Side-chain substitutions in a minibinder directed against a CBS domain-containing protein

The target was a CBS domain-containing protein from Acidobacteriota, with the sequence: MTIKDLIDSRKDFYSIADDVTVHEAARYLREKEIRSVGVCDRQGKLLGVVSQSDISDKVAAENKCPAWMRVSEIMTSELTVVPPETSLDECVRLMEKHRFFHLPVVDQQGQYRGMISVRDILTVIALDEKARADMLESFMFPQR

The starting minibinder had the sequence: SFDRDQAALLRNVRLNGAVAQRIDELGAEGSPEAIEEAMRLGRRLHRITQAIFRIHRRMGPKRD

Backbone model:
């Protein structure tokens, strides 16, 4: 199974521009109820990722003013990304190996397609378990 | 700790995937012996899935 179907099935797509203030980014994260988000240029290319931890550690803990800082100043720009064709199993392997909580998805044109989280993986596991239970039931009661 | 819990979670996710793949292969083979083994593995898969969700619940919702 690839993550393309997961990404394509989503109703919501979240990103912010690299020139928004840290204050605006913090409000976006709170409003959307997400813990991290991709930071993109005007062409939709991924420049970095900003998280609640970044804001806490790089702004609040440093006693800096978030209204006067751009998100590009605190975002993580050295990223491991995956294309949409990547298997879910490979995404899990990468998250385990590198201790990532999220994996940004970027297509061959450099367009940001969204982010894969542990919660997304759990959703897939639950759906797969149900589908497989139905298949196993069909082995017990053929031609019903 | 969180790091240990995440590693345990993801190891179980990988085990879940391997068992699930084996079930699908046995189902495609379709012999009575293959189906019986697939049913046994289905019970194992359920226990692995339950362990994954227990670990995730233990980790809490506030990690990035």
């Amino acid at each position: 199974m690839t993550i393309k179907d997961l990404i394509d099935s989503r109703k919501d797509f979240y990103s912010i521009a690299d020139d928004v203030t840290v204050h605006e980014a913090a409000r976006y994260l709170r409003e959307k109820e997400i813990r991290s988000v991709g930071v993109c240029d005007r062409q939709g290319k991924l420049l970095g990722v900003v998280s609640q931890s970044d804001i806490s550690d790089k702004v609040a803990a440093e006693n800096k003013c978030p209204a006067w800082m751009r998100v590009s100043e605190i975002m993580t720009s050295e990223l491991t990304v995956v294309p949409p064709e990547t298997s879910l199993d490979e995404c899990v392997r990468l998250m385990e190996k590198h201790r990532f909580f999220h994996l940004p998805v970027v297509d061959q044109q450099g367009q940001y397609r969204g982010m894969i989280s542990v919660r997304d993986i759990l959703t897939v596991i639950a759906l797969d378990e149900k589908a497989r239970a139905d298949m196993l039931e069909s082995f017990m009661f053929p031609q019903r | 700790s969180f790091d240990r819990d995440q590693a345990a979670l993801l190891r179980n996710v990988r085990l879940n995937g391997a068992v699930a793949q084996r079930i699908d292969e046995l189902g495609a083979e379709g012999s009575p012996e293959a189906i019986e083994e697939a049913m046994r593995l289905g019970r194992r898969l359920h226990r692995i899935t339950q362990a994954i969700f227990r670990i995730h619940r233990r980790m809490g919702p506030k990690r990035d």

All structures were modelled, and the effect of each mutation on binding was computed rather than measured.

The first mutant combined L10→F in the binder's first helix with R63→Q in its C-terminal loop, and was predicted to stabilize the complex. L10 had rested against target V92, M95 and E96; the larger ring kept the latter two and reached V118, plausibly filling this largely nonpolar patch better. Position 63 exchanged a backbone hydrogen bond to target R35 for packing against target F101. Either mutation could have been responsible, and the double mutant became the incumbent, the best design so far and the parent of the next mutant.

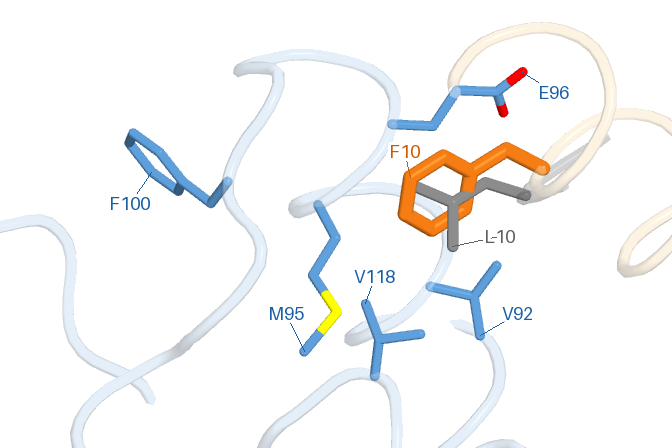
L10→F beside target V92, M95, E96, F100 and V118, with the old side chain gray, the new one orange and target residues blue. Throughout, dashed lines are the polar contacts of just the one model drawn; the text counts only contacts that most of the models share.

Adding G27→V in the first helix and K62→R in the loop was expected to enhance affinity. Glycine had only grazed target F139, whereas valine lay against both M135 and F139. Neither residue at position 62 engaged the target consistently, making the new hydrophobic contact the likelier explanation, although it was not tested alone. Both mutations were retained.

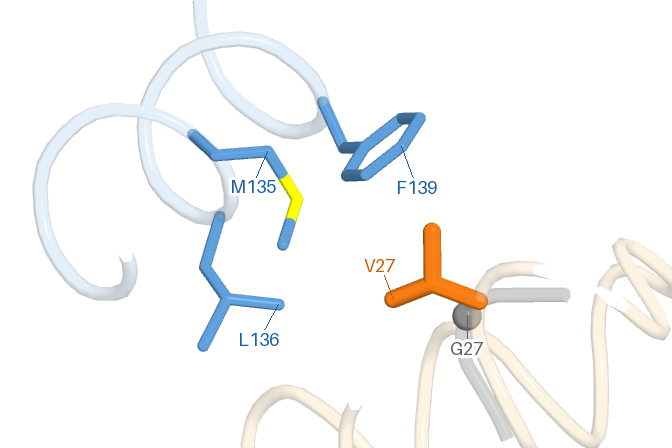
G27→V with target M135, L136 and F139.

The first-helix pair L9→M and D24→E was predicted to destabilize the complex and was set aside. Methionine made fuller contact with target V118 than leucine had, and glutamate preserved the salt bridge to target R132. Packing shifted nearby, with binder A20 losing its contact with R132 and binder I23 gaining one, but nothing clearly accounted for the decline.

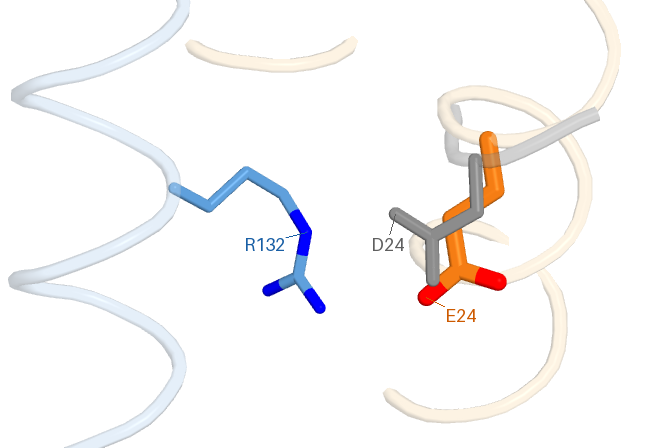
D24→E with target R132.

Two tyrosines, L9→Y and D64→Y, were expected to reduce affinity sharply. The binder's terminal aspartate had formed a salt bridge with target R35 and hydrogen bonds with target Q52, S53 and H102; tyrosine gave these up and engaged target R119 instead. Binder Y9 lay against target V118 and hydrogen-bonded to its backbone. The lost polar network or the added bulk at position 9 may have been costly, and the incumbent stood.

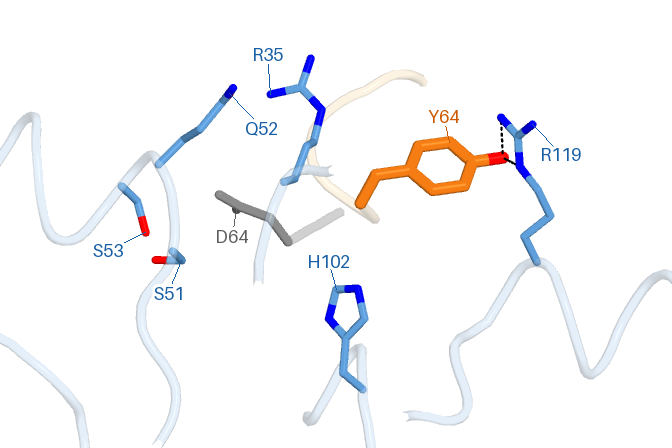
D64→Y among target R35, S51, Q52, S53, H102 and R119.

R11→Y together with R14→I, both in the first helix, was predicted to destabilize the complex severely. In the incumbent, R11 had no persistent partner, while R14 formed a salt bridge with target E96 that isoleucine could not supply. The mutant could not be placed reliably on the target, so this explanation remained an inference. Neither mutation was kept.

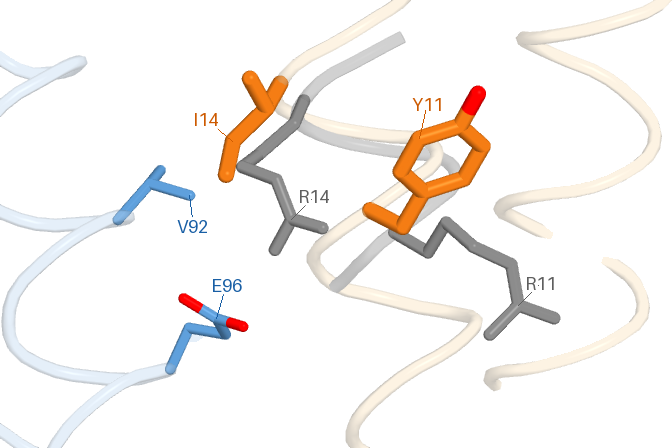
R14→I and R11→Y with target V92 and E96.

The next mutant carried L45→Y in the second helix and D64→P at the terminus, and was expected to reduce affinity greatly. Binder L45 had leaned on target E129, and proline removed the carboxylate with which D64 had paired with target R35. With no trustworthy model of the bound mutant, the loss could not be assigned to either site, and the pair was discarded.

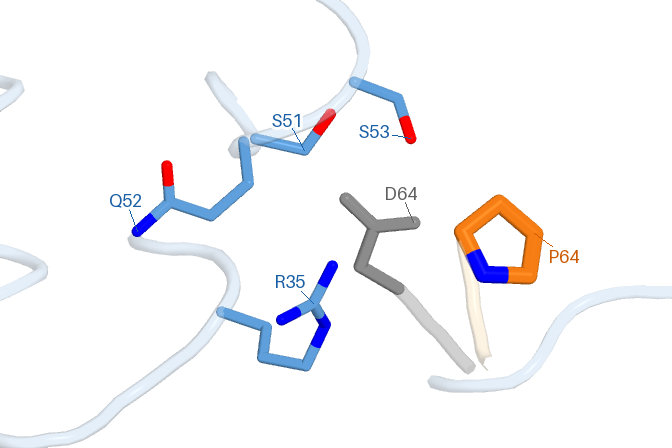
D64→P, with the mutant superimposed on the incumbent's pose, near target R35, S51, Q52 and S53.

Introducing a lysine into each helix, D3→K and I52→K, was predicted to destabilize the complex markedly. Binder D3 had formed a salt bridge with target R99, and I52 had contacted target L122. The mutations may therefore have set like charges together at one site and pushed a charge against a hydrophobic surface at the other, though the bound arrangement was too uncertain to confirm this. The incumbent was unchanged.

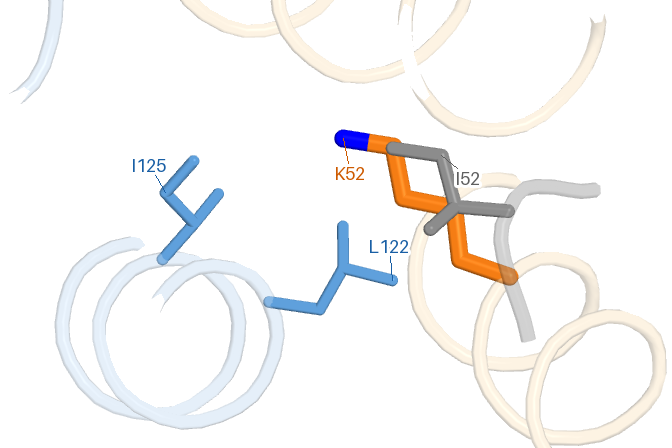
I52→K with target L122 and I125.

R14→Y and V27→I were jointly expected to reduce affinity and were not adopted. Tyrosine lay against target V92 and E96, but replaced the salt bridge to E96 with a hydrogen bond. Isoleucine kept the contact with target M135 while trading F139 for L136. Weaker charge pairing and a poorer fit at position 27 were both plausible causes.

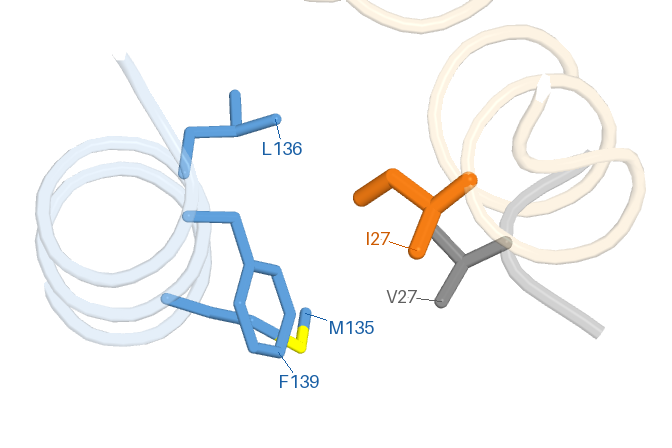
V27→I beside target M135, L136 and F139.

The single mutation T49→M, in the second helix, left predicted affinity about the same. Threonine had only skimmed target I125 and E129, whereas methionine settled against both and against A126. The extra packing brought no evident benefit, and T49 remained.

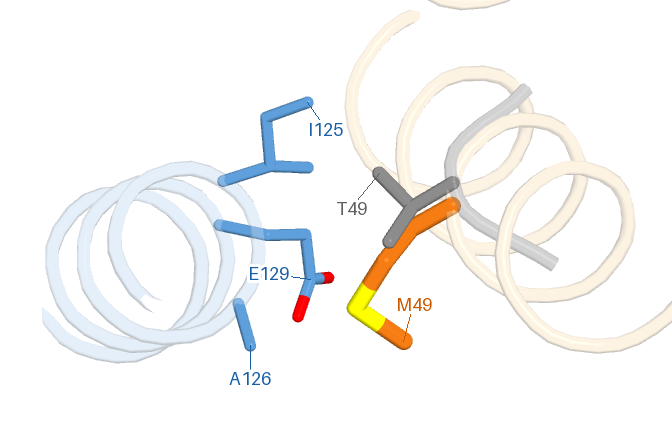
T49→M with target I125, A126 and E129.

With R14→K, the modelled complex was about as stable as before. Lysine maintained the salt bridge to target E96 and also rested against that residue, suggesting that a positive charge served here without the particular shape of arginine. The incumbent kept R14.

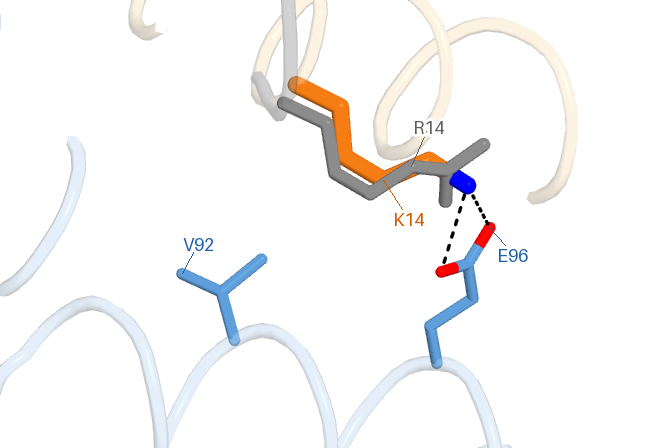
R14→K near target V92 and E96.

D3→H was expected to have little effect on affinity. Histidine lost the salt bridge to target R99 and made only glancing contact with it, so that bridge appeared dispensable. Its loss alone was thus unlikely to explain the earlier result for D3→K with I52→K. The mutation was not carried forward.

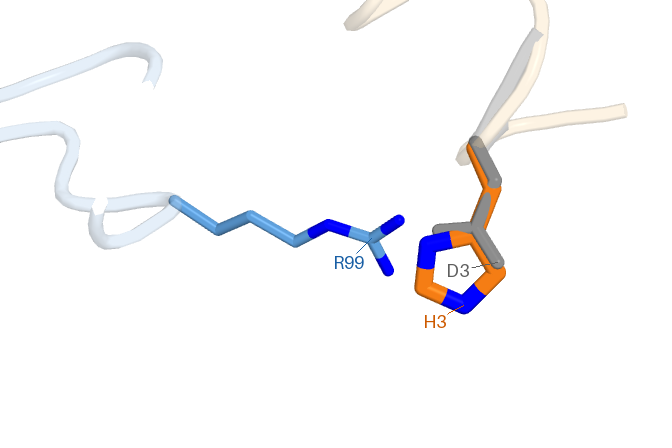
D3→H with target R99.

A mutant bearing D24→V in the first helix and M39→W in the second was predicted to destabilize the complex substantially. Valine abolished the salt bridge to target R132 and found no other partner. Tryptophan retained methionine's contacts with target L136 and M140 and extended to E137 and F141. Either this wider coverage failed to offset the lost charge pair or the bulky ring was itself unfavorable, it seemed, and both mutations were dropped.

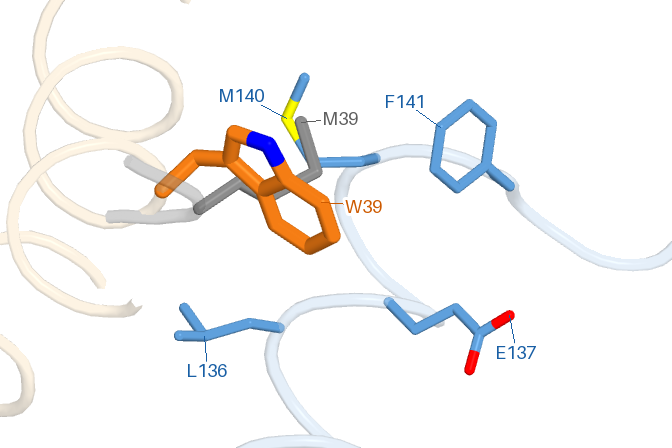
M39→W among target L136, E137, M140 and F141.

Pairing I35→L in the second helix with P61→E in the loop was expected to reduce affinity. Leucine met target F139 as isoleucine had, while glutamate lost proline's faint contact with target R35. The bridge from binder D3 to target R99 also disappeared, but its loss had been tolerated before. The contacts offered little explanation, although removing proline may have loosened the loop. The incumbent was retained.

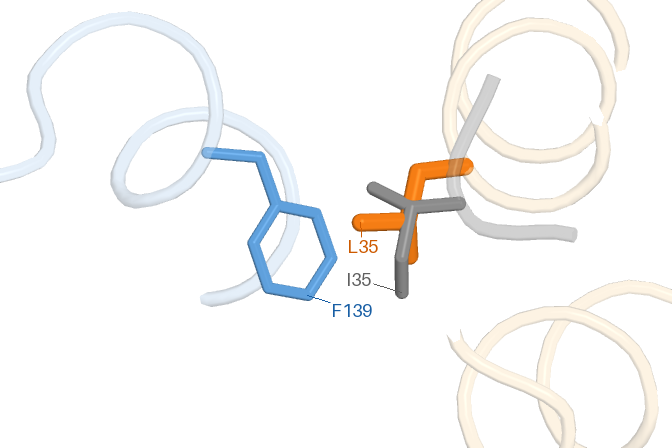
I35→L beside target F139.

V13→M, alone in the first helix, was predicted to stabilize the complex. Valine had touched target V92 and I125; methionine kept both and reached I121 and L122 as well. Its longer, flexible side chain probably fitted more deeply into this hydrophobic surface. Binder Q6 also gained a hydrogen bond to the backbone of target R99. Here the gain could be attributed to one mutation, and the mutant became the incumbent.

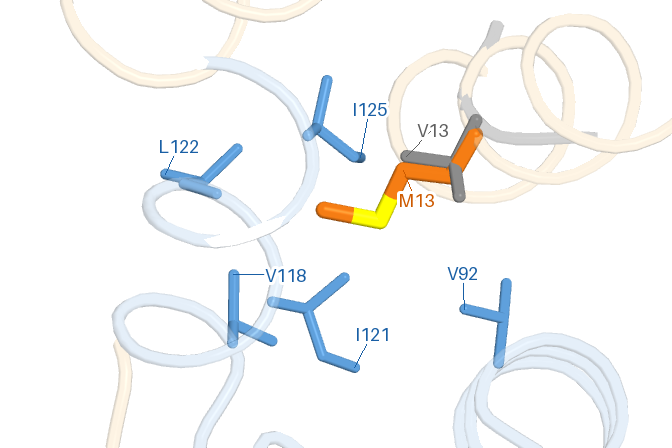
V13→M with target V92, V118, I121, L122 and I125.

The adjacent second-helix mutations L45→Y and H46→N were expected to reduce affinity considerably. Tyrosine kept leucine's contact with target E129, reached target R132 and hydrogen-bonded to both, but the shorter asparagine lost histidine's hydrogen bond to E129. That bond may have mattered, yet both mutants containing Y45 fared very poorly, so the tyrosine was also suspect. Neither change was adopted.

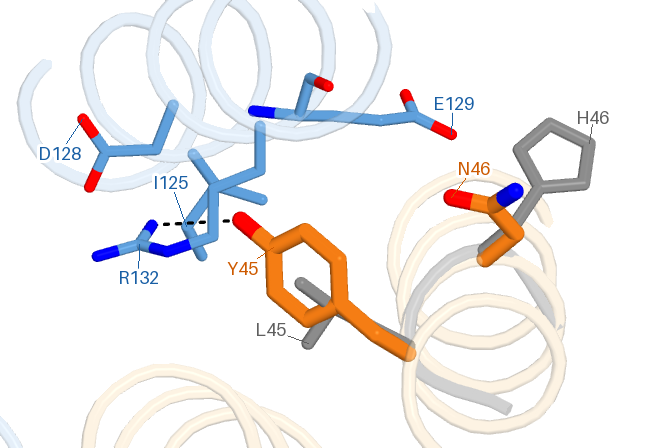
L45→Y and H46→N near target I125, D128, E129 and R132.

Lengthening two acidic side chains, D3→E and D64→E, left the predicted stability of the complex essentially unaltered. Binder E3 no longer engaged target R99, and E64 merely rested against target R35, without the salt bridge or the hydrogen bonds to target S53 and H102. This argued against the terminal polar network being essential, and against its loss as the sole cause of the earlier declines involving position 64. Both aspartates stayed.

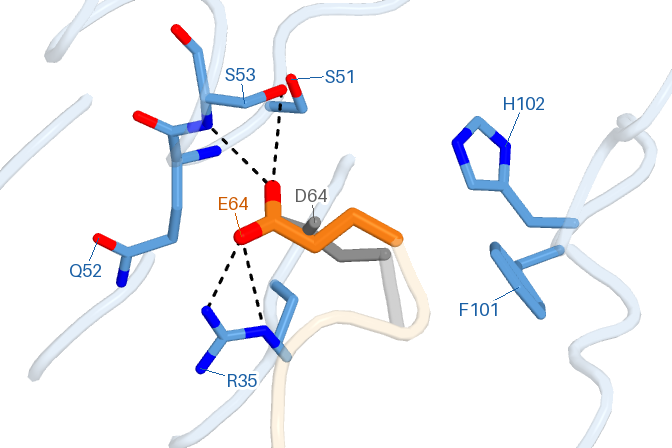
D64→E among target R35, S51, Q52, S53, F101 and H102.

G17→K in the first helix, combined with Q63→A in the loop, was expected to enhance affinity. Glycine had scarcely reached target D89, whereas lysine lay against it and formed a salt bridge. Alanine preserved glutamine's contact with target F101, and elsewhere in the loop P61 gained packing against target R35 and D64 a salt bridge to target R119. The new charge pair at position 17 and the loop adjustment may both have contributed. This mutant replaced the incumbent.

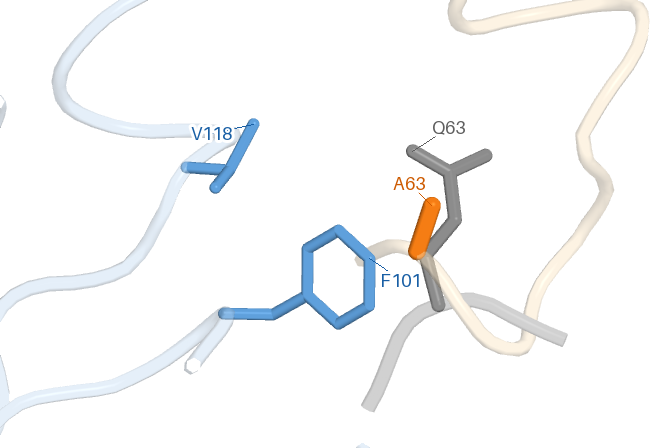
Q63→A with target F101 and V118.

H56→F, in the second helix, was predicted neither to stabilize nor to destabilize the complex appreciably. Histidine had contacted target L122, and phenylalanine added V118 and R119. As at position 49, broader packing from this helix gave no clear advantage, and H56 was kept.

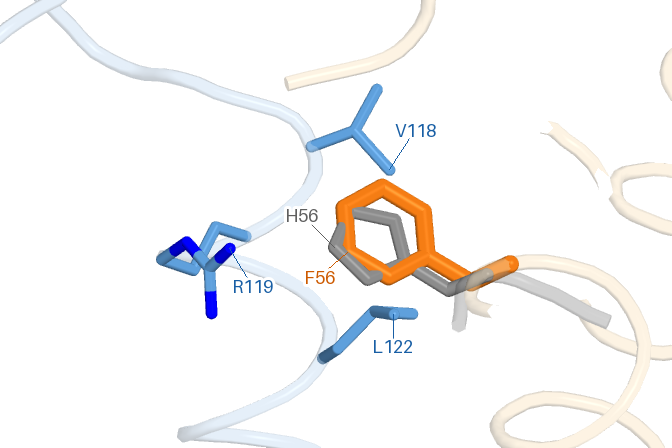
H56→F beside target V118, R119 and L122.

The best design overall differed from the start by L10→F, V13→M, G17→K, G27→V, K62→R and R63→A. Together these were predicted to stabilize the complex greatly, and the interface was modelled with confidence. Its sequence was: SFDRDQAALFRNMRLNKAVAQRIDELVAEGSPEAIEEAMRLGRRLHRITQAIFRIHRRMGPRAD

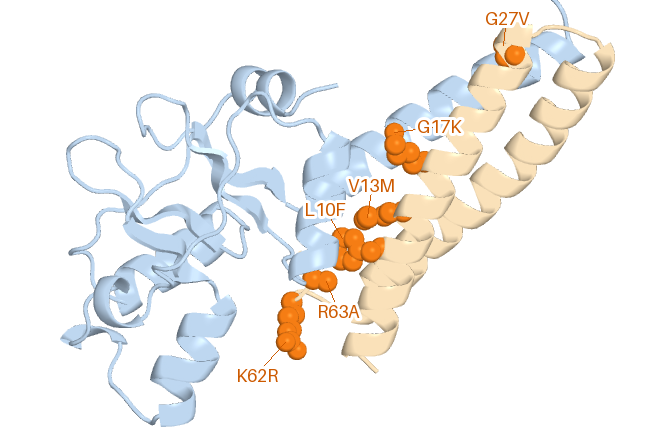
The whole final complex, with the target pale blue, the binder pale orange and the side chains that differ from the start as orange spheres.

The predictions favored a first helix that filled the target's hydrophobic surfaces and matched the charges around them. Methionine at binder position 13, against target V92, I121 and I125, had the most direct support. Phenylalanine at 10, by target V92 and M95, and valine at 27, by target M135 and F139, each arrived in a favorable pair. The preferred designs also carried arginine or lysine at 14 for target E96, lysine at 17 for target D89, and aspartate at 24 for target R132.

On the second helix they retained hydrophobic I35 and M39 against target L136, F139 and M140, and I52 and F53 against target L122, I125 and A126, with binder L45 and H46 meeting target E129. Extra packing at binder positions 49 and 56 made little computed difference, position 3 tolerated histidine or glutamate, and position 64 tolerated glutamate. The changes to avoid, all inferred from double mutants, were removal of the charge at 14 or 24, lysine at 52, larger residues at 9, 39 or 45, and replacement of H46 or P61. Added contacts alone did not reliably raise predicted affinity; the favored designs gained them while keeping the salt bridges to target E96 and R132.